Side-chain substitutions in a minibinder designed against acylphosphatase

The starting design is a helical minibinder of 75 residues, modelled against an acylphosphatase from the Patescibacteria group. Its second and third helices, with the loop that precedes the second, lie against the target's strands and C-terminal tail. All structures and outcomes here are computed rather than measured, so every effect on binding should be read as a prediction.

Target sequence: MKSVHLIISGQVQGVGFRSWMKHQADILKLTGWVKNRPDGAVEAIVSGQESSVNKLVTVCREGAPGSVVNSLTVASISNKECFSEFF

Starting design: SRRAERRFARRVLKEFLREVGKPADFFDRELDAEIVRKQREFARREGLARLSREERRRRLLEYLRRALGGLANLQ

Computed backbone of the complex, before any changes:
């Protein structure tokens, strides 16, 4: 079980990034949430099996169709509390 | 009523955010609405309407703690 906090910068709001990321998380059986930030970035917490979390991070670096990802910050977070869904 | 249930769920969400040290507007509009919708689905599935208002609040808070508990670990 691995949990990461993601900050994704670039042309990532208003281009379907959040919906695309939710779909990827569902495929990978991951939990957490994704939101737009006021500064234009997308922020997420992603939890699940380590291989699946790593794969999600990889596809996020490539970005949703129509997006441009300039920066992706990944930080590990404590796994004491889990998420039961992906919002 | 549906409006009253939505308002109640939103109030419980704000209580949860305060509990974990986040501002009431921590989630964007779309995510806030999705979480409120999920609370209402949980309430219907679990039959919470038959409980007292205080018991409904506690059950929804417990739901949020399980669904979003990792939020407390963010700085």
């Amino acid at each position: 079980m691995k949990s990461v906090h993601l900050i994704i910068s670039g042309q990532v709001q208003g281009v379907g990034f959040r919906s695309w990321m939710k779909h990827q998380a569902d495929i990978l059986k991951l939990t957490g949430w994704v939101k737009n930030r006021p500064d234009g970035a997308v922020e997420a917490i992603v939890s699940g099996q380590e291989s699946s979390v790593n794969k999600l991070v990889t596809v996020c670096r490539e970005g949703a169709p129509g997006s441009v990802v300039n920066s992706l910050t990944v930080a590990s977070i404590s796994n004491k509390e889990c998420f039961s869904e992906f919002f | 009523s549906r409006r009253a249930e939505r308002r109640f769920a939103r109030r419980v969400l704000k209580e949860f955010l305060r509990e974990v040290g986040k501002p009431a507007d921590f989630f964007d509009r779309e995510l806030d609405a999705e979480i409120v919708r999920k609370q209402r689905e949980f309430a219907r599935r679990e039959g919470l309407a038959r409980l007292s208002r205080e018991e409904r609040r506690r059950r929804l808070l417990e739901y949020l703690r399980r669904a979003l508990g990792g939020l407390a670990n963010l700085q």

Binder residues Phe26, Phe27, Leu31 and Leu71 gather around the target's Trp33, while Leu31, Glu34, Ile35, Lys38, Ala67 and Leu68 surround its terminal Phe87. The binder's Asp28 and Glu30 form salt bridges with target Arg18, and its Lys38 and Tyr63 engage target Glu85. Near the end of the third helix, Asn73 rests on target Ser78, and Leu74 on target His5 and Ile45. Each candidate is made from the best design so far and compared with it.

The first candidate changes Gly69 to Arg in the binder's third helix, where the glycine only grazes target Glu81 and Phe83. The modelled interaction gets weaker, and the binder can no longer be placed reliably. A long side chain may be hard to accommodate so near the target's tail.

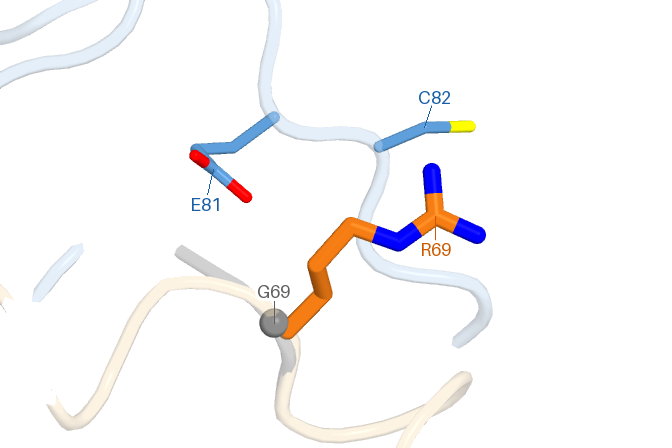
Gly69 to Arg, with the old residue in gray, the new side chain in orange and target Glu81 and Cys82 in blue. Here and below, any dashes link polar atoms that lie close in one sampled model; the description keeps to bonds found in a majority of the models.

In the second helix, Leu31 to Val alters a residue that touches target Trp33, Lys35 and Phe87. This substitution is predicted to be deleterious. No dependable arrangement of the complex emerges, possibly because valine is too short to span these residues and is less suited to a helix.

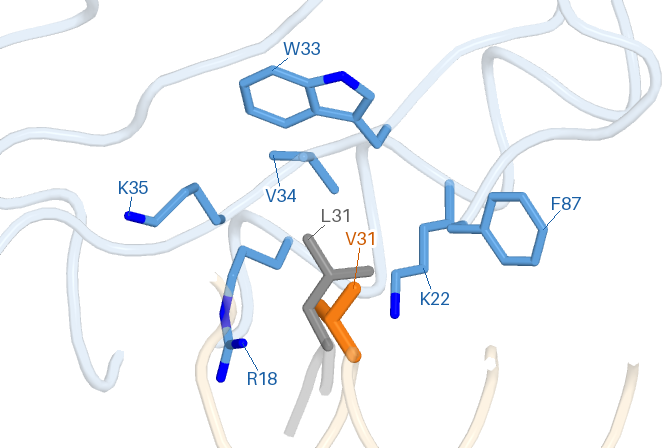
Leu31 to Val, with target residues including Trp33, Lys35 and Phe87.

Phe27 to Tyr adds a hydroxyl to a binder loop residue that lies against target Trp33. The modelled interaction weakens, and the binder's position becomes uncertain. One plausible reason is that the site gives the polar group no suitable partner.

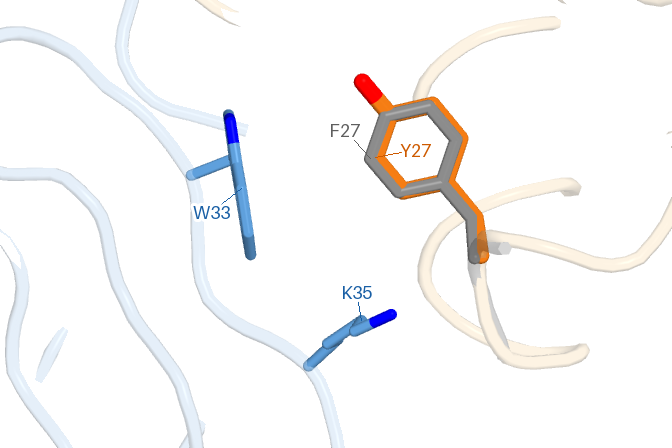
Phe27 to Tyr beside target Trp33 and Lys35.

Arg66 to Thr shortens a third-helix residue that only brushes target Cys82, Phe83 and Ser84. The change is predicted to be neutral and is not kept. Threonine still skims Cys82 and Phe83, suggesting that the arginine side chain contributes little here.

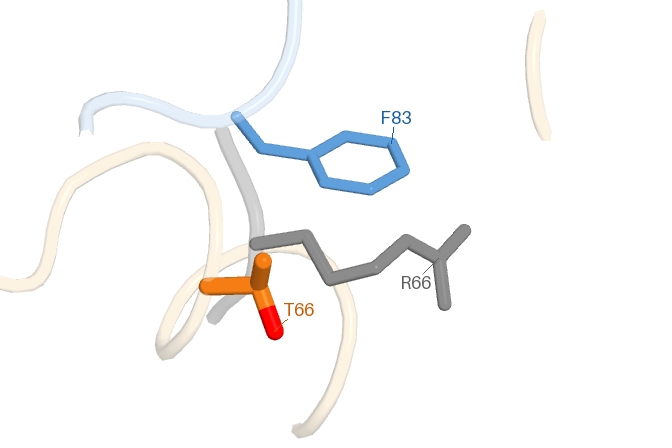
Arg66 to Thr near target Phe83.

The next candidate changes Phe27 to Val, replacing the binder ring that meets target Trp33 with a small branched group. The predicted effect is deleterious, and the model gives no trustworthy placement. Since both valine and tyrosine fall short, the site seems to favor a side chain that is large as well as nonpolar.

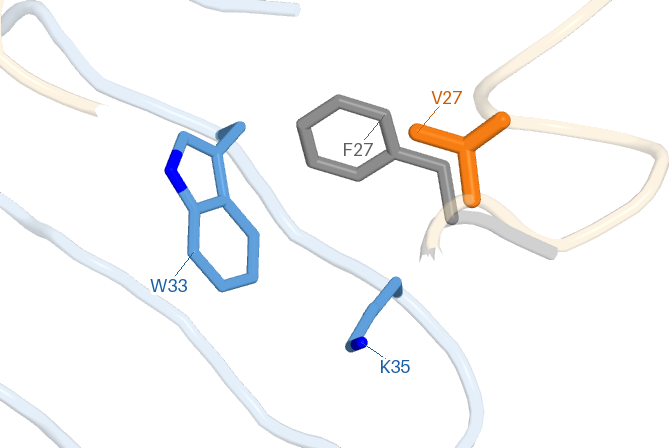
Phe27 to Val beside target Trp33 and Lys35.

Asp28 to Ser acts on the same binder loop. The aspartate forms a salt bridge with target Arg18, leans on Lys35 and hydrogen bonds to the backbone of Asn36. With serine the modelled interaction gets much weaker, leaving no well-defined complex. A short, neutral side chain cannot supply the salt bridge, which probably helps anchor the loop.

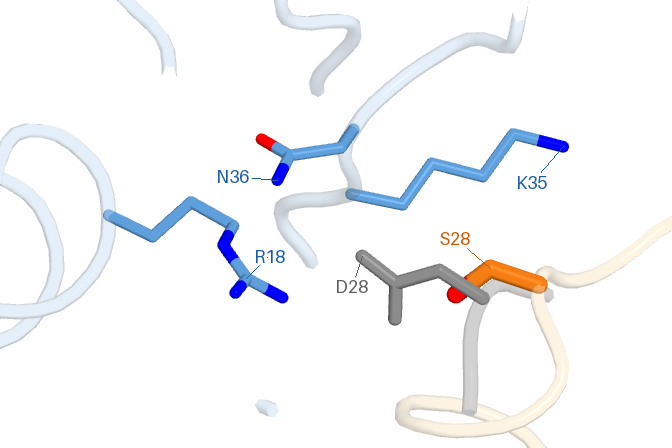
Asp28 to Ser among target Arg18, Lys35 and Asn36.

Lys38 to Arg exchanges basic residues in the second helix, where lysine lies against target Glu85 and Phe87 and pairs with the glutamate's charge. The modelled interaction gets stronger, making this the best design so far. Arginine keeps the salt bridge and the Phe87 contact and adds a hydrogen bond to the backbone of target Phe86, while binder Tyr63 now packs against Glu85. The broad guanidinium group probably helps by reaching a carboxylate and the backbone at once.

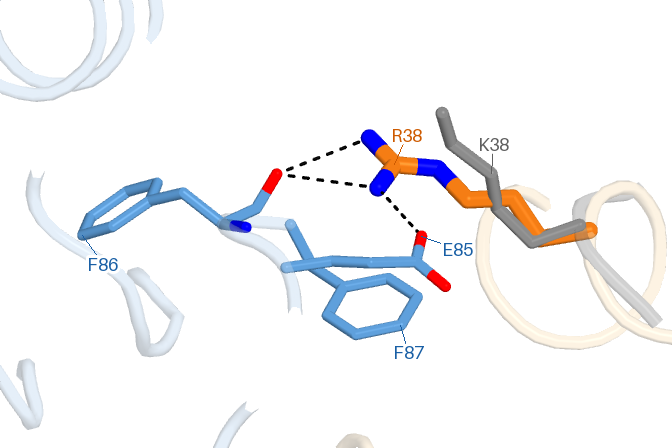
Lys38 to Arg alongside target Glu85, Phe86 and Phe87.

With Arg38 in place, Lys22 to Phe changes a binder loop residue that has no persistent contact with the target. It is predicted to be beneficial and is carried forward. Phenylalanine finds no lasting partner on the target either, but binder Ala67 gains a backbone-to-backbone hydrogen bond with target Ser84, and binder Leu68 now meets target Phe83. The effect appears indirect, and the contacts do not reveal how it arises.

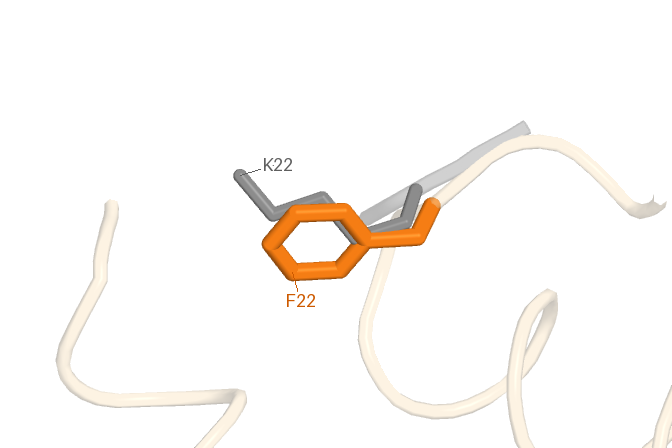
Lys22 to Phe on the binder, with no target residue near enough to draw.

Leu68 to Lys places a charge in the third helix, at a residue nestled against target Phe83 and Phe87. The substitution is predicted to be strongly deleterious. No reliable binding arrangement remains, consistent with the cost of pulling a charged amine out of water and into an aromatic patch.

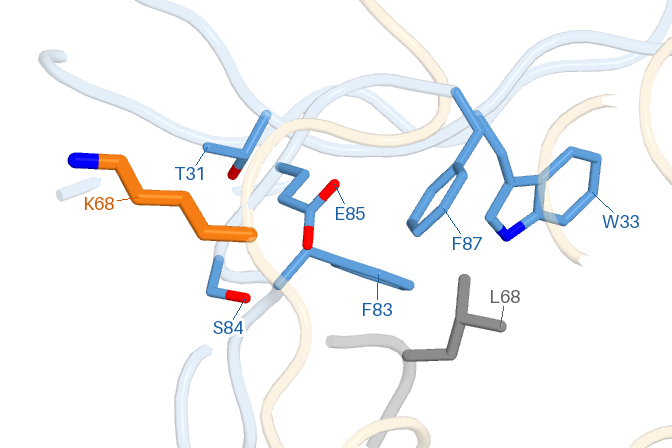
Leu68 to Lys, with the variant laid onto the earlier design's pose near target Trp33, Phe83 and Phe87.

In the first helix, Arg6 to Glu reverses the charge of a residue with no sustained target contact. The result is a weaker modelled interaction. Glutamate also stays out of the interface, although binder Glu30 loses its packing against target Arg18. Altered overall charge or helix stability might be responsible, but the contacts leave the cause open.

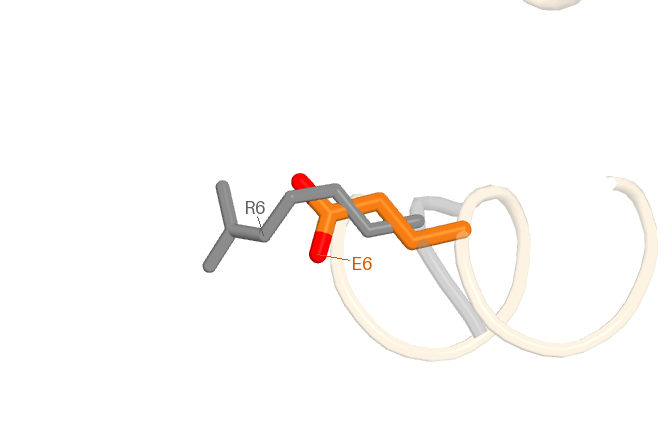
Arg6 to Glu, with no target residue within drawing distance.

Tyr63 to Phe removes the hydroxyl from a third-helix residue that both rests on target Glu85 and hydrogen bonds to it. The modelled interaction weakens sharply. Phenylalanine scarcely reaches the glutamate, and the backbone bond between binder Ala67 and target Ser84 disappears. The hydroxyl therefore seems to help hold this stretch of the tail against the binder.

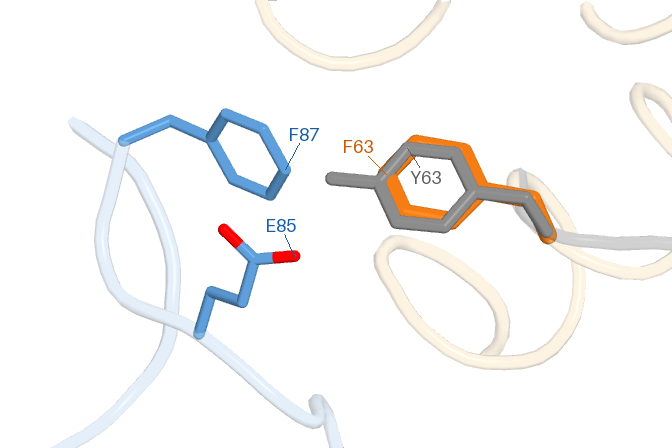
Tyr63 to Phe near target Glu85 and Phe87.

Leu31 to Phe enlarges the binder residue lying among target Trp33, Lys35 and Phe87. This is predicted to be highly deleterious, and the complex has no convincing geometry. Taken with the valine result, it suggests a space fitted to leucine, which a smaller residue underfills and a rigid ring crowds.

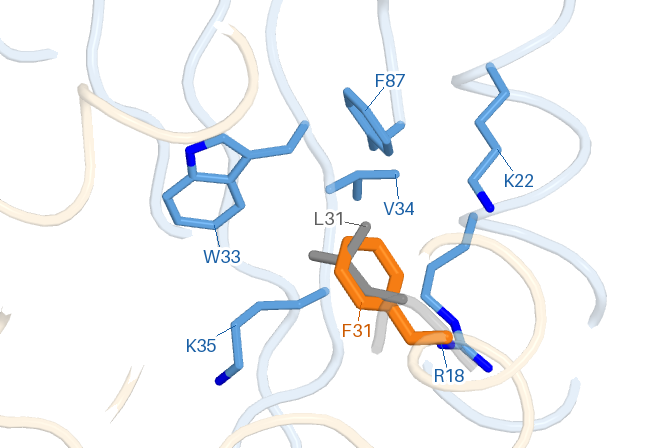
Leu31 to Phe, with target residues including Trp33, Lys35 and Phe87.

Phe26 to Asp replaces a binder loop residue that packs against target Trp33 and Lys35 and makes a backbone hydrogen bond to the latter. A much weaker modelled interaction follows, with the binder's placement unresolved. Any attraction between aspartate and the target lysine apparently cannot make up for the lost aromatic surface.

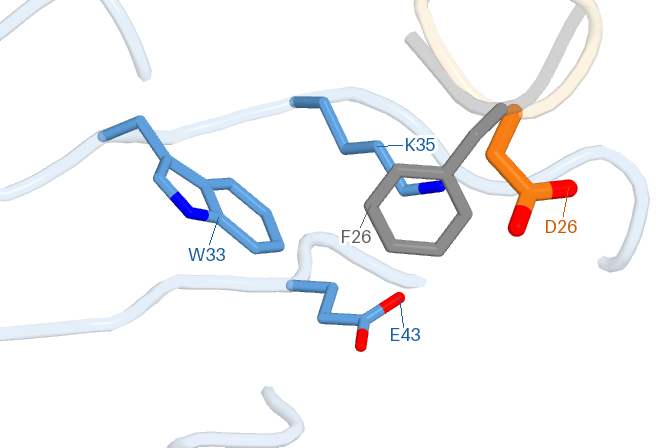
Phe26 to Asp near target Trp33, Lys35 and Glu43.

Asp28 to Asn keeps the approximate shape of the binder residue that engages target Arg18, Lys35 and Asn36, but removes its charge. The prediction is strongly deleterious, and no secure placement is found. Asparagine can still form hydrogen bonds yet fares like serine, which points to the negative charge as the important feature.

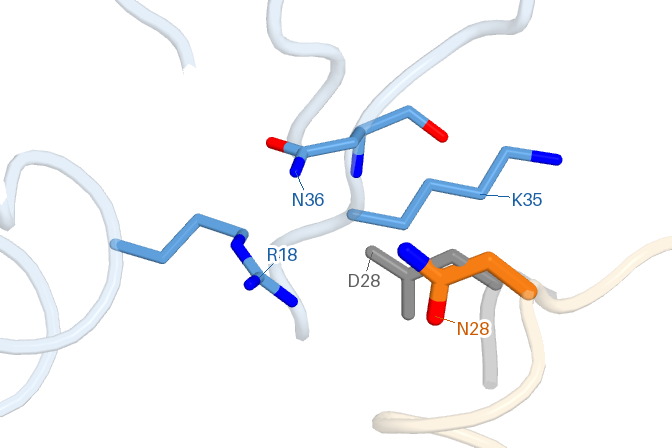
Asp28 to Asn among target Arg18, Lys35 and Asn36.

Phe27 to Tyr comes up again, now in the binder carrying Arg38 and Phe22, where the original ring still contacts target Trp33. Here the modelled interaction gets far weaker. The tyrosine lies against target Pro38 instead of Trp33, and binder Leu74 loses touch with target His5. These changes suggest that the hydroxyl is accommodated only by shifting the binder, at a cost elsewhere in the interface.

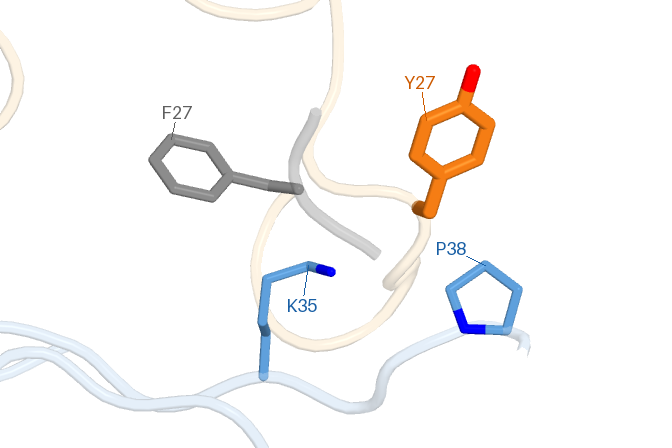
Phe27 to Tyr, with the old binder laid onto the new pose beside target Lys35 and Pro38.

Arg38 to Lys restores the starting residue in the second helix, where arginine pairs with target Glu85, bonds to the Phe86 backbone and lies against Phe87. The reversal is predicted to be markedly deleterious. Lysine retains the salt bridge and the Phe87 contact, but the backbone bond is gone, as is the packing of binder Tyr63 on Glu85. This supports the inference that arginine's geometry matters beyond its charge.

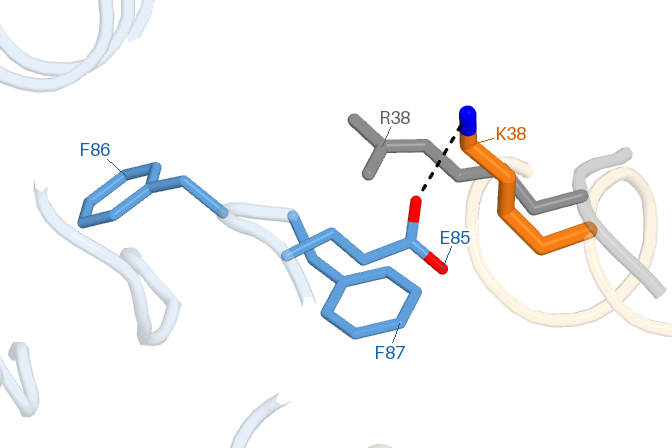
Arg38 to Lys alongside target Glu85, Phe86 and Phe87.

Leu74 to Phe puts a ring near the end of the third helix, where leucine touches target His5 and Ile45. The modelled interaction is essentially unchanged, so leucine stays. Phenylalanine keeps the same partners. Elsewhere, binder Gly69 gains a backbone bond with target Cys82, and binder Asn73 meets target Asn79 and bonds to the Lys80 backbone, while binder Phe26 stops packing against target Lys35. The gains and the loss may roughly cancel.

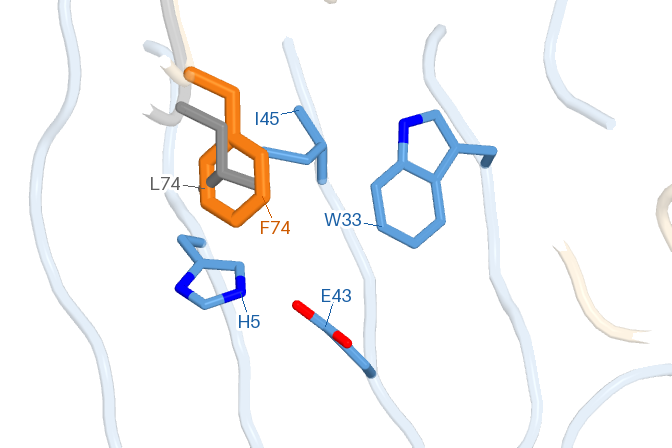
Leu74 to Phe near target His5, Trp33, Glu43 and Ile45.

Val12 to Ala trims a first-helix residue that has no regular contact with the target. The modelled interaction gets much stronger, and the substitution is kept. Alanine likewise lies outside the interface, yet binder Gly69 gains a backbone-to-backbone hydrogen bond with target Cys82, and binder Asn73 settles against target Glu81. Alanine favors helices more than valine does and may let the binder's helices sit differently, although the contacts alone do not explain so large an effect.

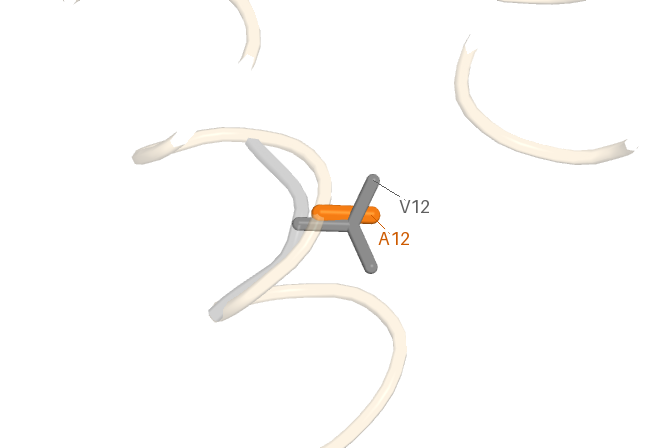
Val12 to Ala, with no target residue close enough to show.

The best design overall combines Lys38 to Arg, Lys22 to Phe and Val12 to Ala. Its predicted interaction is much stronger than that of the starting design, and its interface is modelled with confidence.

Final design: SRRAERRFARRALKEFLREVGFPADFFDRELDAEIVRRQREFARREGLARLSREERRRRLLEYLRRALGGLANLQ

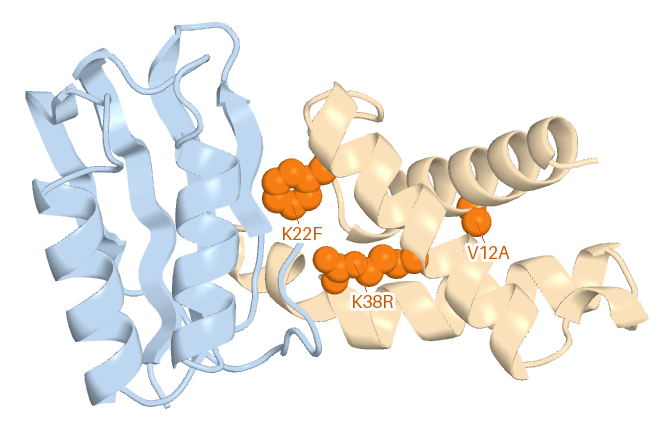
The whole final complex, with the target in pale blue, the binder in pale orange and the substituted side chains of Ala12, Phe22 and Arg38 as orange spheres.

The predictions favor a binder that covers the target's Trp33, Phe83 and Phe87 with closely fitting nonpolar side chains. In this binder, that means phenylalanine at positions 26 and 27 and leucine at 31 and 68, accompanied by the untested Ile35 and Leu71. The changes to avoid are a charge at 26 or 68, a hydroxyl or a smaller side chain at 27, and a smaller or bulkier residue at 31.

Around that patch, the predictions favor specific polar groups on the binder: a carboxylate at 28 for target Arg18, a tyrosine hydroxyl at 63 for target Glu85, and arginine at 38 to reach both Glu85 and the Phe86 backbone. Even close chemical relatives are poor replacements in the models. The binder's third helix also forms backbone hydrogen bonds with target Cys82 and Ser84, and along that stretch glycine is preferred to arginine at 69, whereas 66 tolerates threonine and 74 tolerates phenylalanine. Away from the interface, the predictions favor keeping Arg6 and adopting Ala12 and Phe22, with both of these substitutions accompanied by closer engagement of the target's tail.